Side-chain swaps in a minibinder against a Fodinibius protein

The target is an integrase SAM-like N-terminal domain-containing protein from Fodinibius.

Target sequence: MGKSVLLSKIRTEIRRKEMSYYTEQTYIGWITRFIYYHNLEHPNNMGEQEVVEFLNYLVTDRDVPDFIQNQAQEAIQFLYRHVIGKPLSSLKGLIKGHTSHDYQSRSSNRKQQITPS

Starting binder sequence: SAIEILKEITSKFEKIRELFDFIEDNDDEEERFKAERKLVDLRGELFEIREKIEKDKSLSPKTKRILFDILYAAMEYLIKFFDKRLDIIDNQ

Backbone model:
Amino acid sequence: MGKSVLLSKIRTEIRRKEMSYYTEQTYIGWITRFIYYHNLEHPNNMGEQEVVEFLNYLVTDRDVPDFIQNQAQEAIQFLYRHVIGKPLSSLKGLIKGHTSHDYQSRSSNRKQQITPS
Amino acid sequence: SAIEILKEITSKFEKIRELFDFIEDNDDEEERFKAERKLVDLRGELFEIREKIEKDKSLSPKTKRILFDILYAAMEYLIKFFDKRLDIIDNQ
Repeated sequence: MGKSVLLSKIRTEIRRKEMSYYTEQTYIGWITRFIYYHNLEHPNNMGEQEVVEFLNYLVTDRDVPDFIQNQAQEAIQFLYRHVIGKPLSSLKGLIKGHTSHDYQSRSSNRKQQITPS
Repeated sequence: SAIEILKEITSKFEKIRELFDFIEDNDDEEERFKAERKLVDLRGELFEIREKIEKDKSLSPKTKRILFDILYAAMEYLIKFFDKRLDIIDNQ
């Protein structure tokens, strides 16, 4: 038995909701990373604090943009809502990732690249 | 460019191989686990490369398909390894 019951449940819920293969790979990846970040602790034994710690790690240590951090949050919220059955409450202390909008990246432009698009 | 993206992918694959070699050769549970965490992060980095490819307007749809196939094969291989490892938390 080299297969996780938890991962199997996640796949079953994703497929039952007719979500895409892209979403399946994204969610499984983020949930696996979350569990490994917390030293293989089972999600039943974790909660809002552990989720915020992981999401903040992505920003402070991995410098991910906000849309990547949002993907991670969506995946973990799916886990708790649909697989664990204990939806997460508010995530106090969340550090938001930087905006990856292209217009903010060009300060050397003739325009003062402060204008949004 | 496709060439720069392939170099990045190749670099990640080499690191992944090195980490698997380390895990196979090392008996220290703490050091093996540190290597596993690096593998999990590298899989995340492969997915980020996938996102970069998706947004790259200079790549043809055919080229993107080939690169996606390569990346998803690697990501699937890694998840099978993690699947076996995560089996242990089901005994709690």

All structures and binding outcomes described here are computed predictions, not measurements.

The first mutant makes two swaps in the binder's second helix, E36R and E45Y, which together appear in the model to disfavor binding strongly. In the starting design, which stays the baseline, E36 hydrogen-bonds to the target's Y36 and E45 forms a salt bridge with its R62. The mutant cannot be placed reliably, perhaps because it gives up both carboxylates.

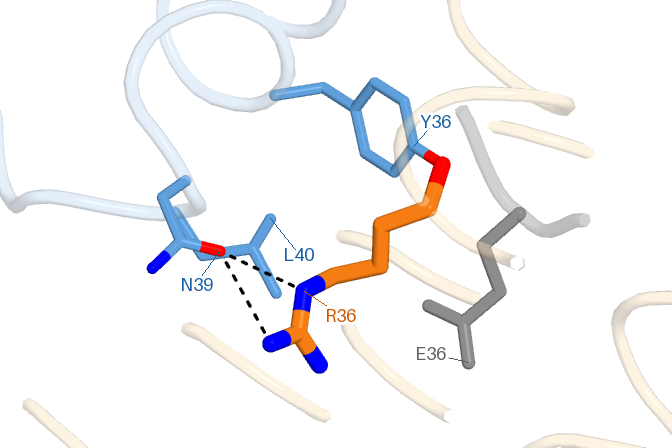
E36R near the target's Y36, N39 and L40, with the old side chain gray, the new one orange and target residues blue. Throughout, dashed lines are the polar contacts of just the one model drawn; the discussion ignores those that don't recur across predictions.

With K55A and I79L, the binder is predicted to outperform the baseline, and both swaps are kept. In the second helix, K55 only grazes the target's F67, and alanine makes no lasting contact. In the third, L79 rests against the target's I28 as isoleucine did, while binder L86 gains contact with target T32. Leucine may fit this hydrophobic spot better, though either swap could be responsible.

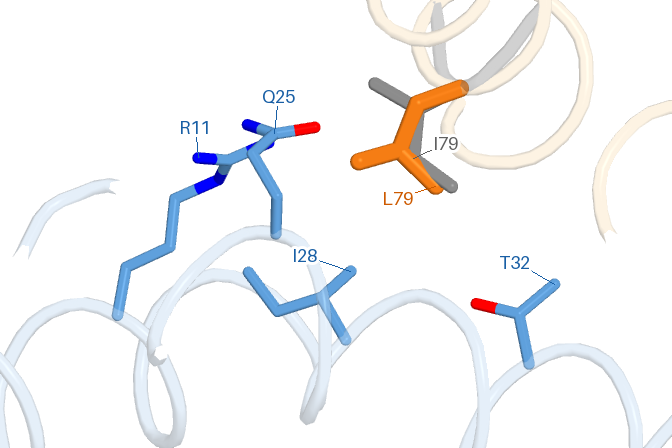
I79L with the target's R11, Q25, I28 and T32.

As a result of R85Y and D87Q, both in the third helix, predicted affinity falls sharply. R85 lies against the target's L40, whereas tyrosine only brushes its Y36. Q87 stays beside the target's G2 and K3 and adds a hydrogen bond to the K3 backbone, but binder D83 loses its backbone-to-backbone bond with target S4.

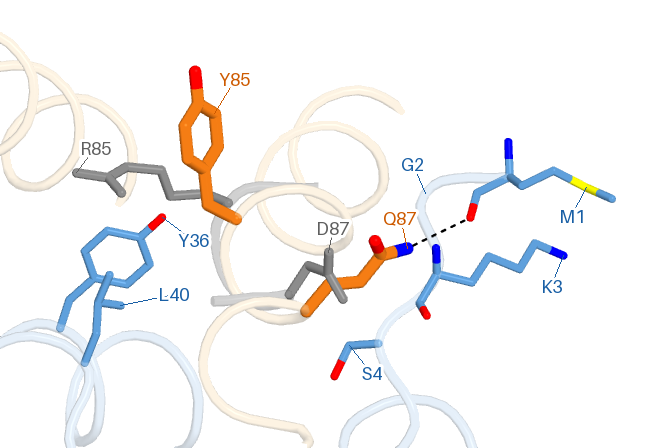
R85Y and D87Q with the target's G2, K3, S4, Y36 and L40.

Relative to the baseline, Y72L and I89L in the third helix give a roughly equivalent predicted binder, and neither is kept. L72 retains contact with the target's Y21 but not Q25, and L89 with its I35 and H42 but not L40. Leucine seems tolerable at both sites despite the reduced packing.

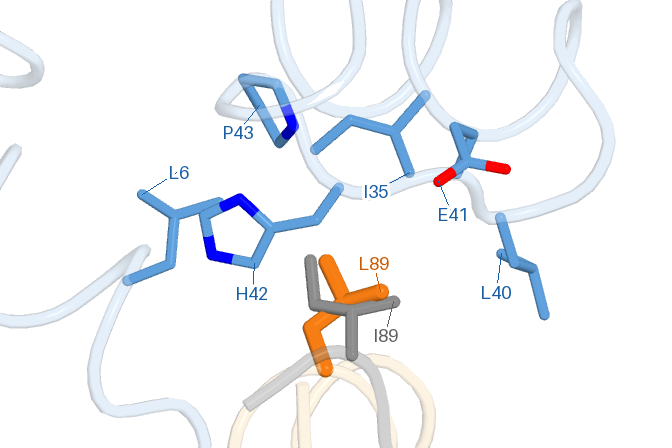
I89L with the target's L6, I35, L40 and H42.

Carrying E76K and R85Y, the binder is expected to be much weaker than the baseline. E76, in the third helix, hydrogen-bonds to the target's Y21 and Q25; lysine cannot accept such bonds and finds no stable partner. Y85 again gives up the target's L40, and binder D83 again loses its hold on the S4 backbone, casting suspicion on the shared tyrosine.

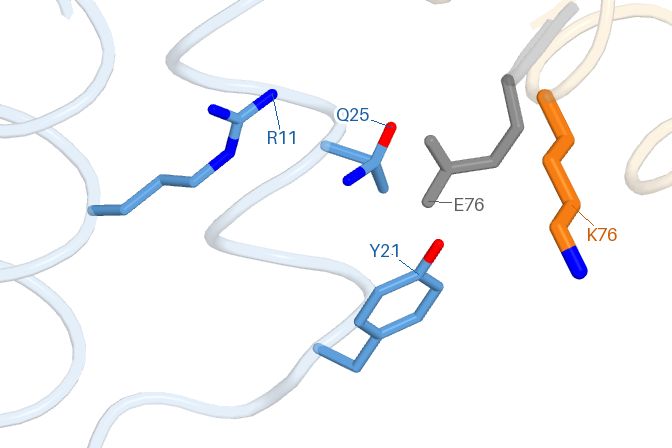
E76K with the target's R11, Y21 and Q25.

Taken together, Y72K and D90N appear to disfavor binding strongly in the prediction, which yields no reliable pose. Lysine puts a charge where an aromatic ring meets the target's Y21 and Q25. Asparagine removes the charge from D90, which hydrogen-bonds to the backbone of target V5 from the end of the binder's third helix. Either could be costly.

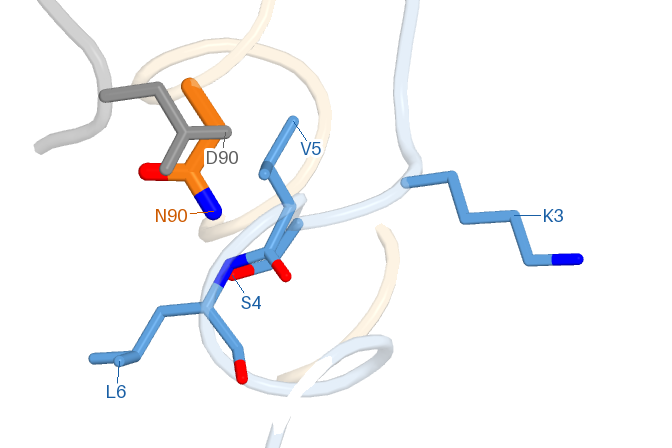
D90N, laid onto the baseline pose, with the target's K3, S4, V5 and L6.

The mutant with D87W and D90L is predicted to fall far short of the baseline, and its placement is also uncertain. Tryptophan brings a bulky ring where D87 meets the target's G2 and K3, and a leucine side chain cannot reproduce D90's hydrogen bond to the V5 backbone. This stretch of the target probably suits polar partners.

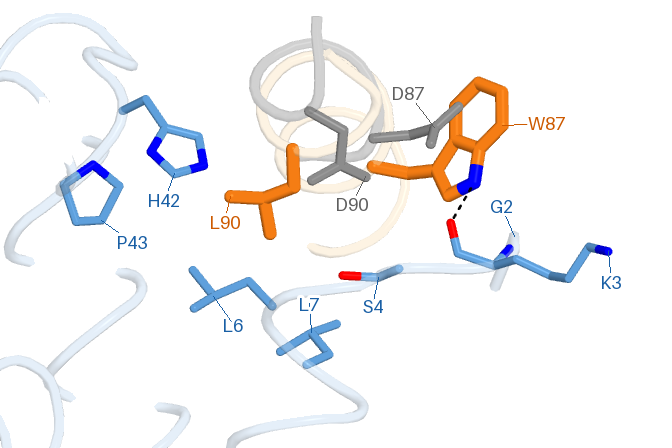
D87W and D90L with the target's G2, K3, S4, L6 and H42.

With R37V and V40I in the second helix, computed affinity drops steeply, and no dependable pose emerges. Valine cannot make R37's hydrogen bond to the target's N39, and the larger isoleucine may crowd the place where V40 meets its R33 and Y36.

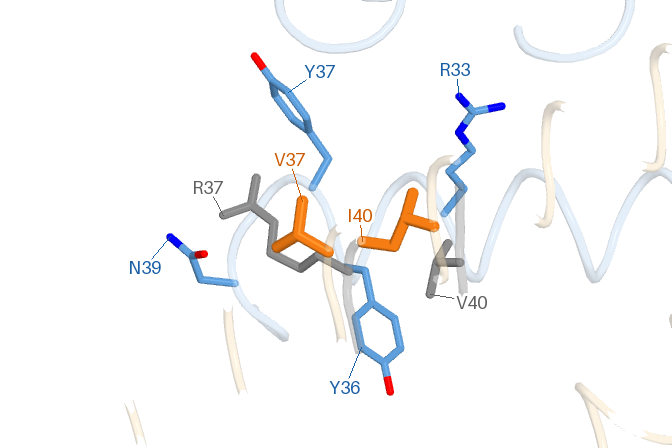
R37V and V40I, laid onto the baseline pose, with the target's R33, Y36, Y37 and N39.

Compared with the baseline, E48R in the second helix and K84L in the third make a far poorer predicted binder, with no trustworthy pose. E48 only skims the target's V64, and K84 its G2, so these contacts do not explain the loss. Repulsion between the new arginine and the target's R33 is one possibility.

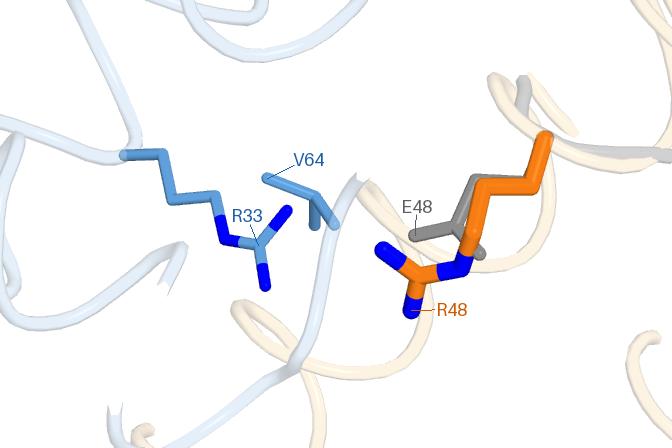
E48R, laid onto the baseline pose, with the target's R33 and V64.

Carrying E45D and I89L, the binder is predicted to be stronger, and this mutant becomes the baseline. E45 has no persistent contact in the preceding model, but the shorter aspartate forms a salt bridge with the target's R62. L89 trades isoleucine's packing against the target's I35, L40 and H42 for a faint touch on L40. The salt bridge is a plausible cause, although E45D is not tested alone.

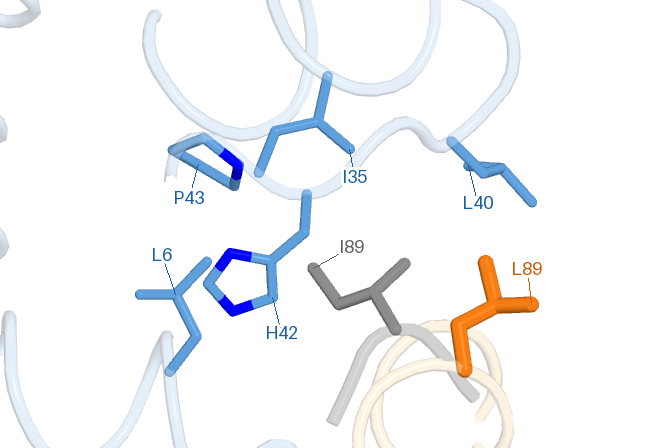
I89L with the target's L6, I35, L40 and H42.

As a pair, G44V and K57P appear to disfavor binding in the model. Valine in the second helix touches the target's R33 as lightly as glycine does, and loop position 57 makes no sustained contact either way. Nearby, however, binder D41 loses its hydrogen bond to target Y57, and D45 its salt bridge to target R62. The added bulk may displace this polar cluster.

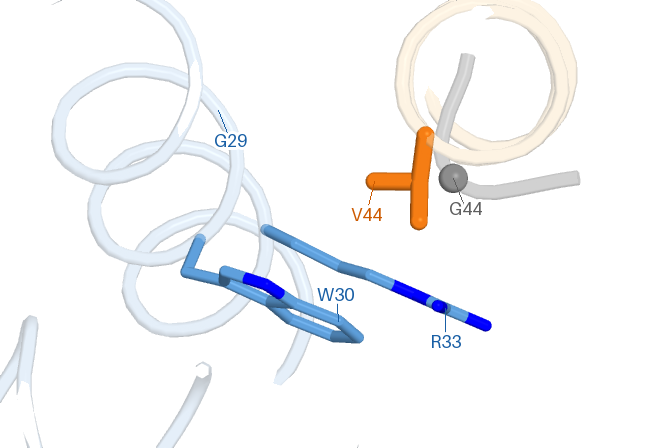
G44V with the target's G29, W30 and R33.

The combination of E36Q and D90E is predicted to underperform the baseline by a wide margin. Q36 loses glutamate's hydrogen bond and most of its contact with the target's Y36. E90 keeps the bond to the target's V5 backbone and adds bonds to S4 and L6. The contacts point toward position 36, but a cost from the longer side chain at 90 cannot be excluded.

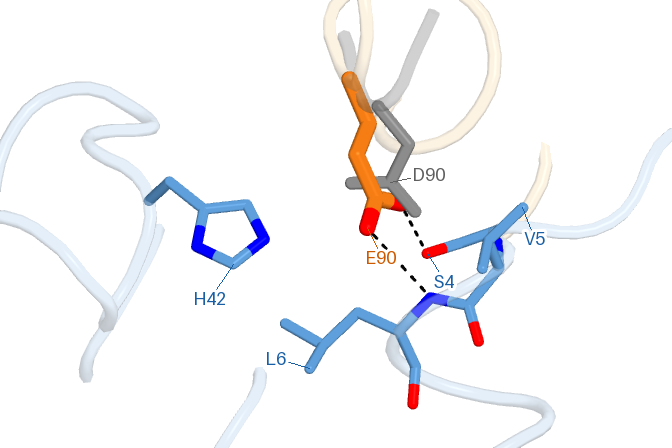
D90E with the target's S4, V5, L6 and H42.

As a result of E48F and L86A, modelled affinity decreases greatly. F48 turns glancing contacts into packing against the target's I68. In the third helix, L86 nestles among the target's L7, T32 and Y36, whereas alanine scarcely reaches S4, and binder D83 loses a hydrogen bond to the S4 backbone. Emptying this hydrophobic site probably outweighs the new contact.

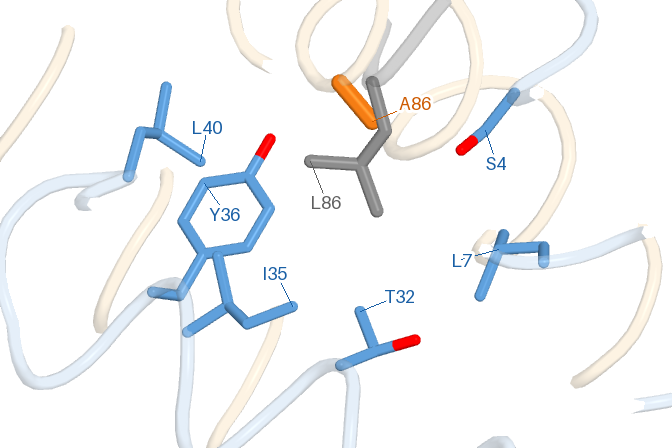
L86A with the target's S4, L7, T32, I35, Y36 and L40.

Relative to the baseline, K52M and F82M make a poorer predicted binder. In the second helix, M52 loses most of lysine's contact with the target's Y103. In the third, M82 still meets the target's T32 and Y36, but binder E36 lets go of Y36, and binder R43 loses its bond to target Q25. A rigid ring may organize this patch better than flexible methionine.

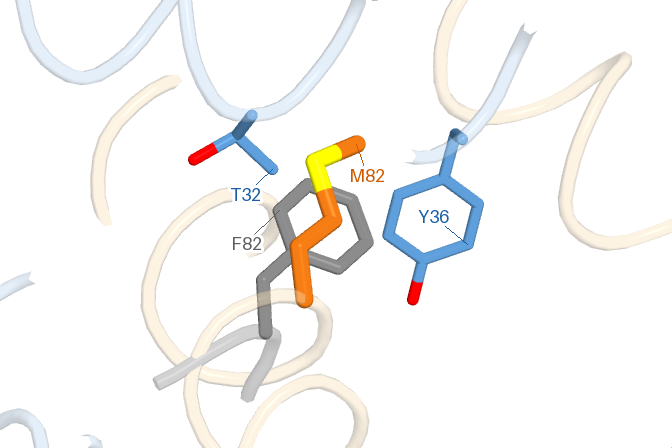
F82M with the target's T32 and Y36.

Carrying F47Q and Y72L, the binder is expected to be stronger than the baseline, and both swaps go forward. In the second helix, Q47 keeps phenylalanine's contact with the target's T26 but releases Y22 and Q71. L72 covers the target's Y21 and Q25 as tyrosine did. Binder R43 gains a hydrogen bond to the target's Q25 backbone, E51 gains one to its Q71, and E48 settles against its I68. Slimmer side chains may let these neighbors approach more closely.

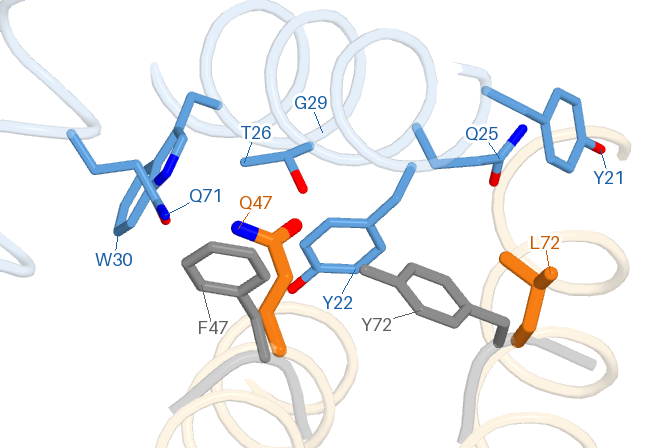
F47Q and Y72L with the target's Y21, Y22, Q25, T26 and Q71.

Taken together, V40A and K57P appear neutral for predicted binding, so the baseline stands. A40 retains the target's R33 and Y36 but loses T32, while binder R37 gains contact with Y36. P57 gives up only a fleeting touch on the target's Q104. Proline's apparent tolerance here suggests that G44V was the costly swap in their earlier pairing.

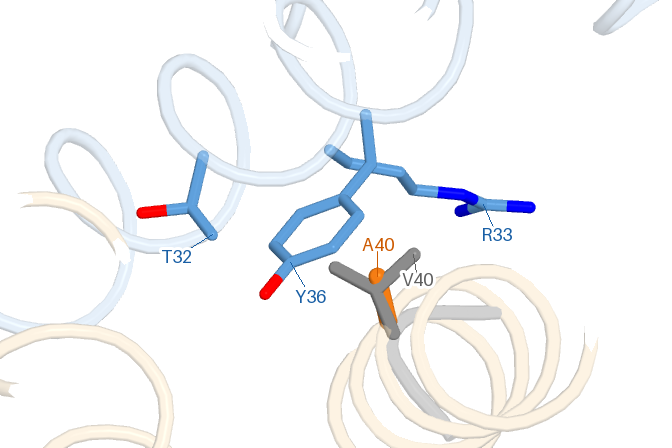
V40A with the target's T32, R33 and Y36.

The best design overall carries E45D, F47Q, K55A, Y72L, I79L and I89L. It is predicted to bind far better than the starting design, with a confidently modelled interface.

Final binder sequence: SAIEILKEITSKFEKIRELFDFIEDNDDEEERFKAERKLVDLRGDLQEIREKIEADKSLSPKTKRILFDILLAAMEYLLKFFDKRLDILDNQ

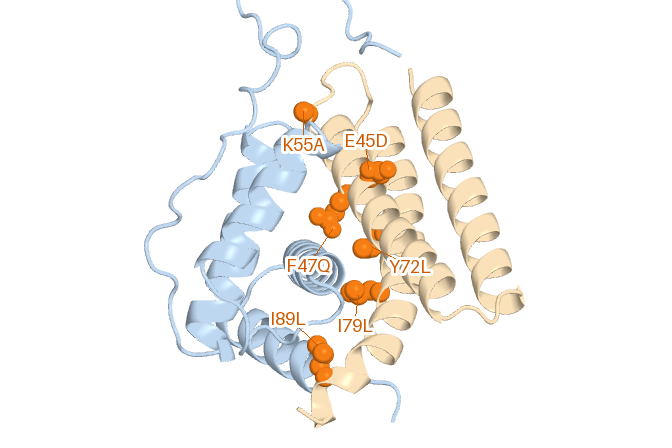
The final complex, with the target pale blue, the binder pale orange and side chains that differ from the start as orange spheres.

For this target, the predictions favor hydrophobic packing bordered by well-placed acids, although paired swaps leave each position's share uncertain. Binder F33, F82 and L86 gather around the target's Y36, with valine or alanine at 40. Leucines at 72, 79 and 89 suit the target's Y21, I28 and I35 respectively, and glutamine at 47 suits the site beside its T26.

Among the binder's acids, D41 and D45 pair with the target's R62, and D41 also with R33. E36, E51 and E76 hydrogen-bond to the target's Y36, Y22 and Y21 respectively, while D83 and D90 hold its backbone at S4 and V5. The predictions favor keeping these carboxylates, along with glycine at 44. They argue against positive charge at 36, 48, 72 or 76, added bulk at 40, 44 or 87, tyrosine at 85, and trading F82 for methionine or L86 for alanine.